The target is Thymocyte nuclear protein 1.

Target sequence: MAERRYWLFKSEPTNYSFQDLLGEEDRTAEWDGVRNYQVRNFMRDEMKVGDGVLFYHSSAKPTAVMGTATVVKEAYPDSTAWEPGAKYYDPKSNPDDPTWLMVDILADQEFNRPVTLQEIKKNPKLQGMMVVKRGVRISIQPVSKEDWDEIIALGMEGQPNS

Starting nanobody, numbered sequentially rather than by an antibody scheme: EVQLVESGGGVVQPGRSLRLSCAASGFTEGDVRDHWVRQAPGKGLEWIGNIRHGGRTKYNPSLKSLVTISRDDSTNTLYLQMNSLRAEDTAIYYCARIIILPVRTKYRGRESWGKGTLVTVSS

Folding the sequences together gives this model.
Amino acid sequence: MAERRYWLFKSEPTNYSFQDLLGEEDRTAEWDGVRNYQVRNFMRDEMKVGDGVLFYHSSAKPTAVMGTATVVKEAYPDSTAWEPGAKYYDPKSNPDDPTWLMVDILADQEFNRPVTLQEIKKNPKLQGMMVVKRGVRISIQPVSKEDWDEIIALGMEGQPNS
Amino acid sequence: EVQLVESGGGVVQPGRSLRLSCAASGFTEGDVRDHWVRQAPGKGLEWIGNIRHGGRTKYNPSLKSLVTISRDDSTNTLYLQMNSLRAEDTAIYYCARIIILPVRTKYRGRESWGKGTLVTVSS
Repeated sequence: MAERRYWLFKSEPTNYSFQDLLGEEDRTAEWDGVRNYQVRNFMRDEMKVGDGVLFYHSSAKPTAVMGTATVVKEAYPDSTAWEPGAKYYDPKSNPDDPTWLMVDILADQEFNRPVTLQEIKKNPKLQGMMVVKRGVRISIQPVSKEDWDEIIALGMEGQPNS
Repeated sequence: EVQLVESGGGVVQPGRSLRLSCAASGFTEGDVRDHWVRQAPGKGLEWIGNIRHGGRTKYNPSLKSLVTISRDDSTNTLYLQMNSLRAEDTAIYYCARIIILPVRTKYRGRESWGKGTLVTVSS
């Protein structure tokens, strides 16, 4: 069987937060709006149902991993590419051969506390993570099992938020 | 082949509400995503929002407090409720249906558009 993969998904919380995901009726959301070819290819070629997701708030206070989610639907056309006048409209995306794809994710575990980027940068075990490396600008990044386990351990320290 | 017909447009005073309807006919299979889009005089198309599987909706952030999209699957009818109408809401309002279909090992989209219904907000 294929081994479980792990990913970090970046989202600006003013656009879509982990709390927004937790508030969805089935705690499931379509991860639309990807317009980077490398990220599209990750979704198309590598991402599978059951893969783990670190939900990361970017450009935020705090900039941090907030919790986990699971991929529950593999890549399929991102119909936001065909919404004229919408933010993610792409008139060059042919419906007969769609350029842009999305996946669905289901919220799993809200962390007891955020695992901040500053904390990750200071943790010797996590220096291999793409999120701490200079020049990495992609919004979906692969994560090793070892880094996944460490991030979750850190996030589950302390008392649950109220 | 899907056909879409909008109705409910007309002249309305500022501050009032209006509900538009979009009747869909024809055979459909697949993942159906219905949209409202508008075009003000001399302007480009402005996406209002959509409704998808399970009644899930998404809205243009600039309009989300003013509009509600719903769909009645038993009558195959899409609705747009607009509240607190302003002069800048004057536009032709279109409905569109996007269908996502699996074809062999990949997916394809199909889209159909209505002809539009005019809403004029005038004191």

All structures, and all verdicts on whether a change strengthens, weakens or maintains binding, are computed rather than measured.

The first round changes the binder's I to Y at position 98, in CDR3, and predicted affinity falls steeply. I98 rests against the target's W82, whereas the variant cannot be placed reliably on the target. Tyrosine may be too bulky or too polar here. The starting design remains the running best.

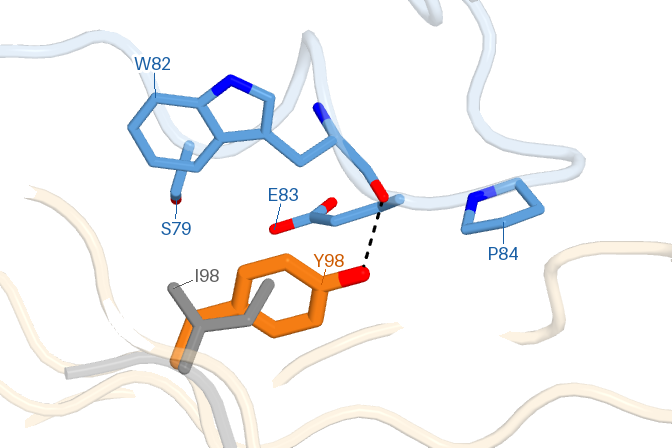
I to Y at position 98, with the old side chain gray, the new one orange and target residues S79, W82, E83 and P84 blue. In every panel, a dashed line is a polar contact in that particular model; the text counts only contacts that most of the models share.

Round two combines R to S at positions 33 and 56, I to L at 100 and R to K at 108. The set badly underperforms in silico and is dropped. Beforehand, these residues meet the target's E30, E24, P77 and D96, respectively; afterward, the binding mode is uncertain. Serine cannot replace the salt bridges of R33 and R56, a plausible cause, though no change is isolated.

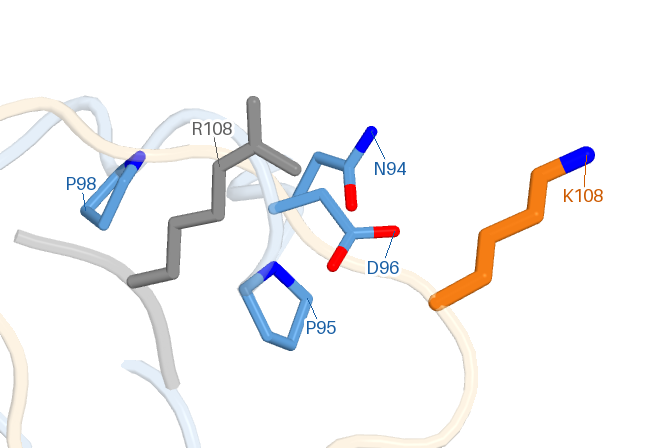
R to K at position 108, laid onto the earlier pose near target residues P95, D96 and P98.

Round three, Y to L at position 107, scores far below the running best. The CDR3 tyrosine lies against the target's Y76 and P77, and leucine yields no dependable complex. Aromatic rings stack well on proline, so a flat face probably matters here. Y107 stays.

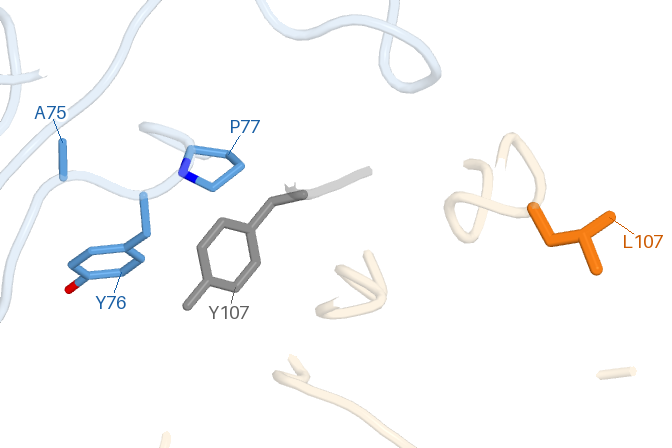
Y to L at position 107, laid onto the earlier pose beside target residues A75, Y76 and P77.

In round four, E to K at position 111 is expected to help, and it enters the running best. The glutamate only grazes the target's P95, while lysine leans on both W82 and P95. Its longer hydrocarbon stem may suit these rings, and reversing the charge may also favor this acidic region.

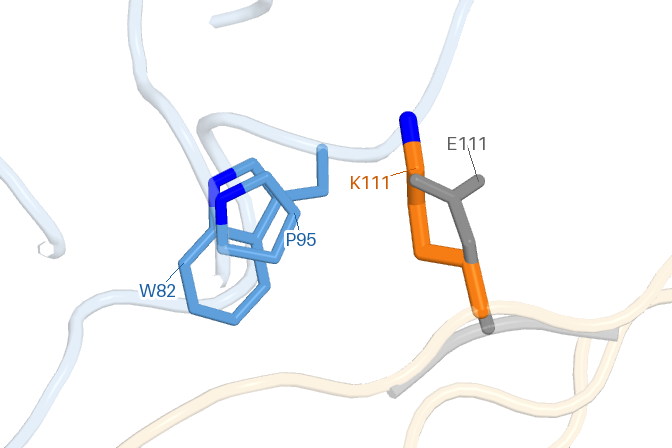
E to K at position 111, with target residues W82 and P95.

Round five makes R to Q at position 33, R to N at 52, I to F at 98 and R to Y at 108. Predicted affinity plunges, and none is kept. In the running best, R33 and R52 pair with the target's E30, I98 touches its W82, and R108 its D96. The variant has no trustworthy placement, so lost charge pairing and crowding are only possible explanations.

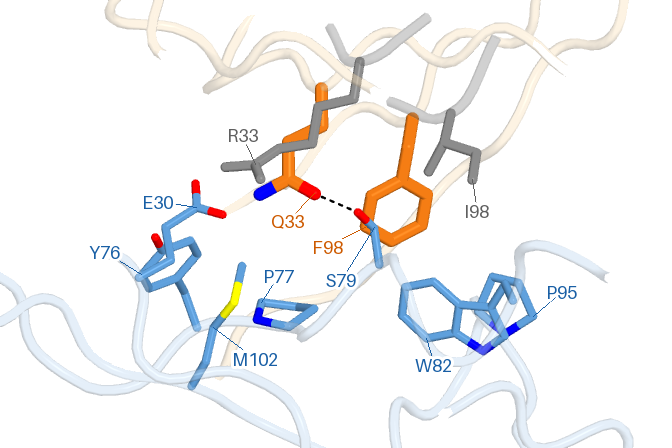
R to Q at position 33 and I to F at 98, with target residues including E30, S79 and W82.

With G to A at position 109, round six outperforms the running best in silico and replaces it. Alanine keeps glycine's backbone hydrogen bond to the target's P95 and adds packing against W82 and P95, suggesting that its methyl fills a small gap. The binder's I98 also gains contact with target S79.

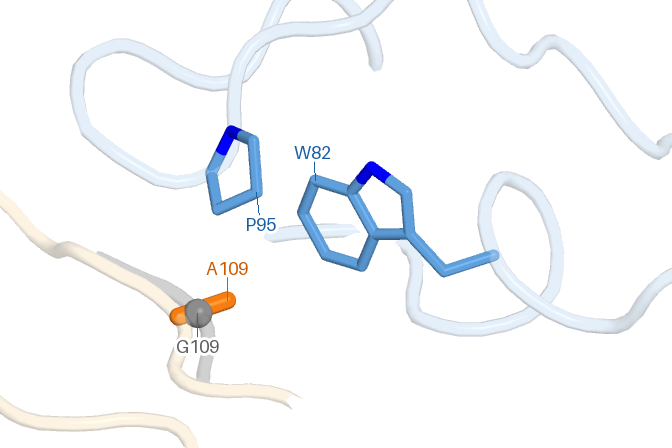
G to A at position 109, with target residues W82 and P95.

Round seven tries A to W at position 109, which is expected to hurt severely. Alanine's fit against the target's W82 and P95 gives way to an uncertain arrangement. A space that accepts a methyl probably cannot hold an indole, and A109 stays.

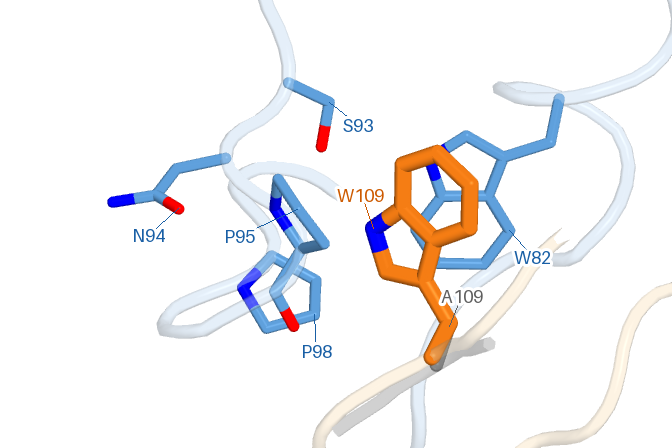
A to W at position 109, with target residues including W82, N94 and P95.

Round eight pairs L to Y at position 101 with R to K at 110. Predicted affinity rises, and both are carried forward. Neither CDR3 position touches the target consistently, before or after, so the contacts do not explain the gain.

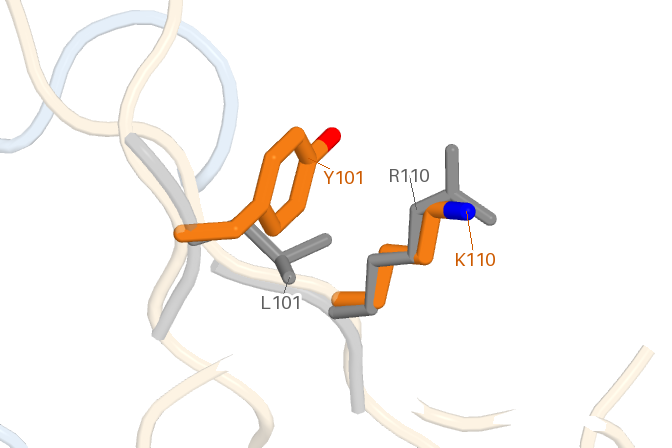
L to Y at position 101 and R to K at 110, with no target residue near enough to draw.

In round nine, Y to W at position 107 scores below the running best and is set aside. Either ring sits against the target's Y76 and P77. Elsewhere, the binder's R52 gains packing with target E30, but target E83 loses a hydrogen bond from W47 and packing from N50. The larger ring may shift the binder slightly.

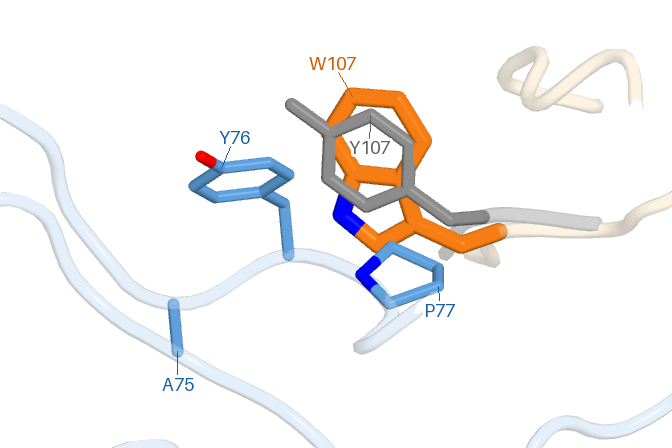
Y to W at position 107, with target residues A75, Y76 and P77.

Round ten brings D to Y at position 31, K to G at 106, Y to A at 107 and A to G at 109. It underperforms heavily in silico and is discarded. D31 and K106 only brush the target, whereas Y107 covers its Y76 and P77, and A109 its W82 and P95. Trimming the latter two seems the likelier cause, but the variant gives no reliable complex to inspect.

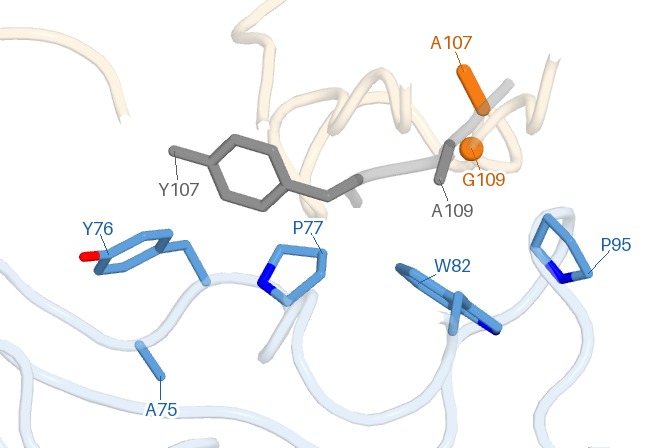
Y to A at position 107 and A to G at 109, laid onto the earlier pose near target residues Y76, P77, W82 and P95.

Round eleven, R to K at position 108, leaves predicted affinity about level. Both long, positive side chains lie against the target's D96 and appear interchangeable, so this change probably did not drive the drop in round two. The running best keeps R108.

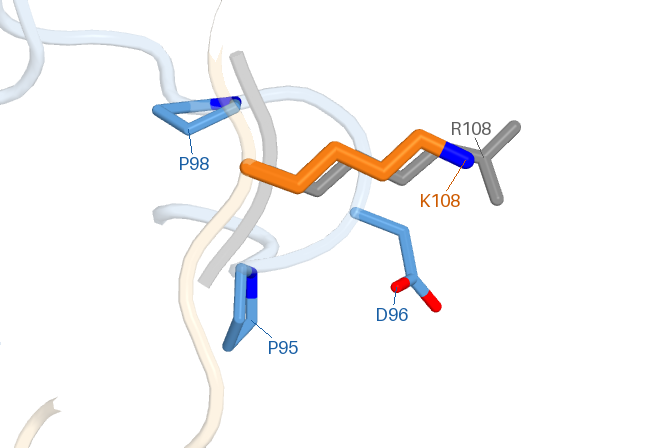
R to K at position 108, with target residues P95, D96 and P98.

Round twelve joins P to R at position 102, Y to W at 107, R to K at 108 and K to L at 111. It scores above the running best, and all four are adopted. W107 still covers the target's Y76 and P77 and adds a hydrogen bond to the backbone of A75. K108 stays against target D96, L111 offers a nonpolar surface to the same W82 and P95 that lysine touched, and position 102 still lacks a lasting contact. Target E83 gains a hydrogen bond from H35 but loses one from W47, along with packing from N50. Since W107 alone was unfavorable and K108 neutral, the gain may come from the other changes or from the combination.

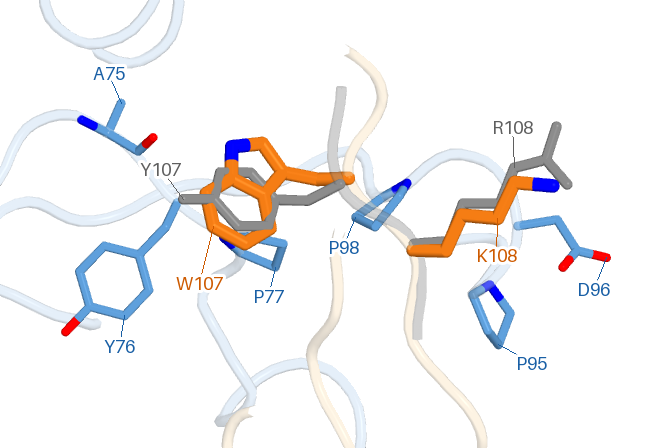
Y to W at position 107 and R to K at 108, with target residues including A75, Y76, P77 and D96.

In round thirteen, R to T at position 52 performs about equally in silico, and R52 is retained. This CDR2 arginine forms a salt bridge with the target's E30, which threonine hardly reaches. Other shifts may compensate: the binder's R33 gains contact with target S79, and W47 and N50 recover their contacts with E83, although H35 loses its hydrogen bond there.

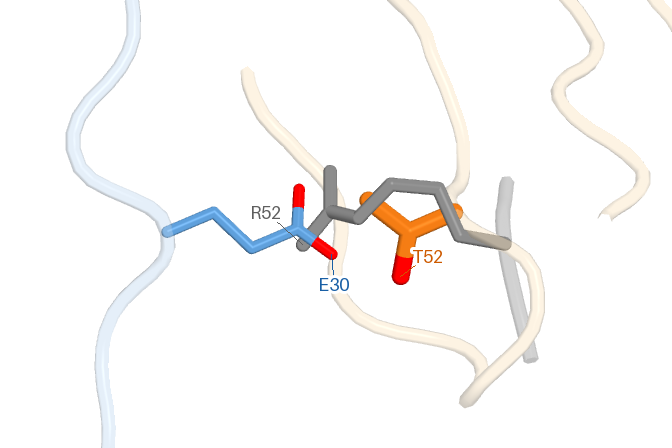
R to T at position 52, with target residue E30.

Round fourteen makes K to Y at position 106, W to A at 107, K to H at 108 and A to G at 109. Predicted affinity falls sharply, and the running best stands. Position 106 lets go of the target's D97, and A107 touches P77 but loses A75 and Y76. H108 hydrogen-bonds to the backbone of target D96 in place of packing. G109 keeps its backbone bond, but neither it nor L111 now nestles against target W82 and P95. This widespread loss of CDR3 packing probably explains the drop.

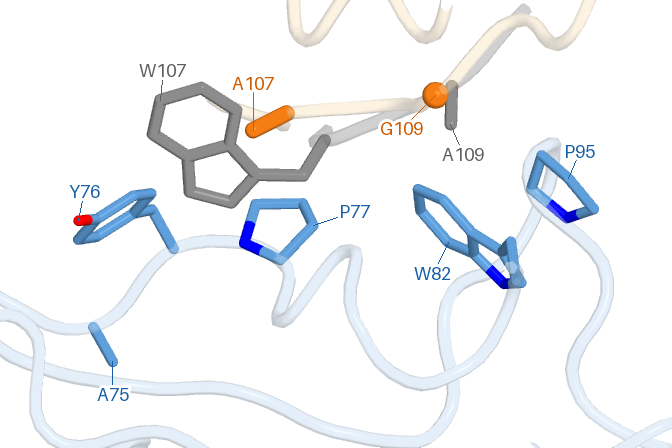
W to A at position 107 and A to G at 109, with target residues including Y76, P77, W82 and P95.

Round fifteen couples I to K at position 100 with A to F at 109, a pair expected to hurt greatly. I100 touches the target's P77 and A109 its W82 and P95, but the variant's placement is unresolved. A charge at a nonpolar contact, an oversized ring or both could be responsible. Neither is kept.

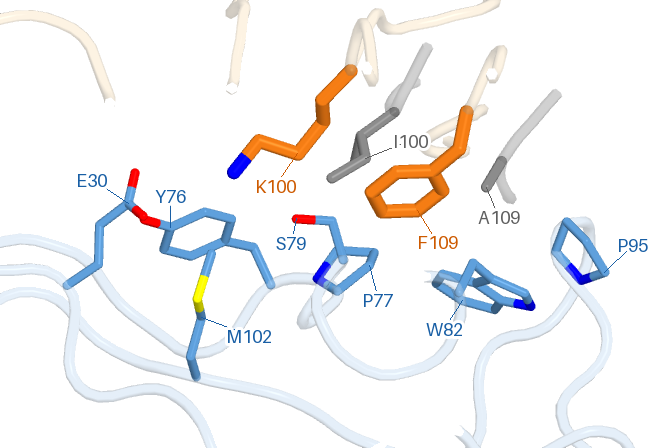
I to K at position 100 and A to F at 109, with target residues including P77, W82 and P95.

The overall best is the design from round twelve, which carries Y101, R102, W107, K108, A109, K110 and L111. It scores far above the start, with a confidently modelled interface.

Its sequence: EVQLVESGGGVVQPGRSLRLSCAASGFTEGDVRDHWVRQAPGKGLEWIGNIRHGGRTKYNPSLKSLVTISRDDSTNTLYLQMNSLRAEDTAIYYCARIIIYRVRTKWKAKLSWGKGTLVTVSS

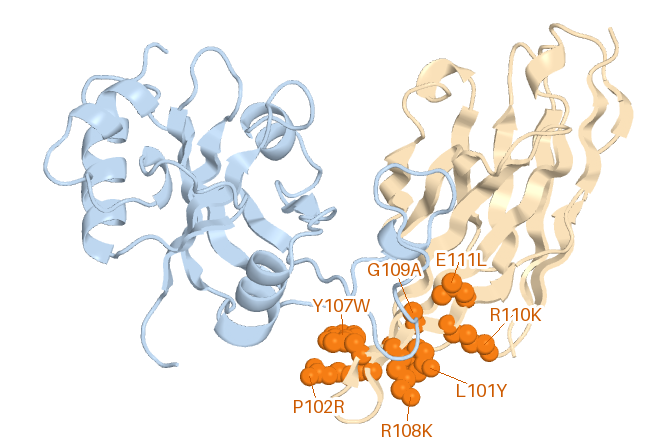
The final complex, with the target pale blue, the binder pale orange and side chains that differ from the start as orange spheres.

The predictions favor a binder whose CDR3 fits closely around the target's exposed aromatic and proline rings. The target's W82 and P95 are best served by a small alanine at 109 and a hydrocarbon-rich side chain at 111, leucine or lysine, with I98 also against W82. Its Y76 and P77 favor an aromatic at 107, with I100 beside P77; tryptophan at 107 comes out ahead only alongside other changes.

Around this core, the binder's R33, R56 and K58 pair with the target's E30, D26 and D32, while H35, N50 and the framework residues L45, W47 and W113 hold the stretch from E83 to A86, though none of these was tested alone. Position 108 accepts arginine or lysine, and 52 tolerates threonine. The predictions disfavor large rings at 98 or 109, losing the ring at 107, and sets of changes that remove several salt bridges at once.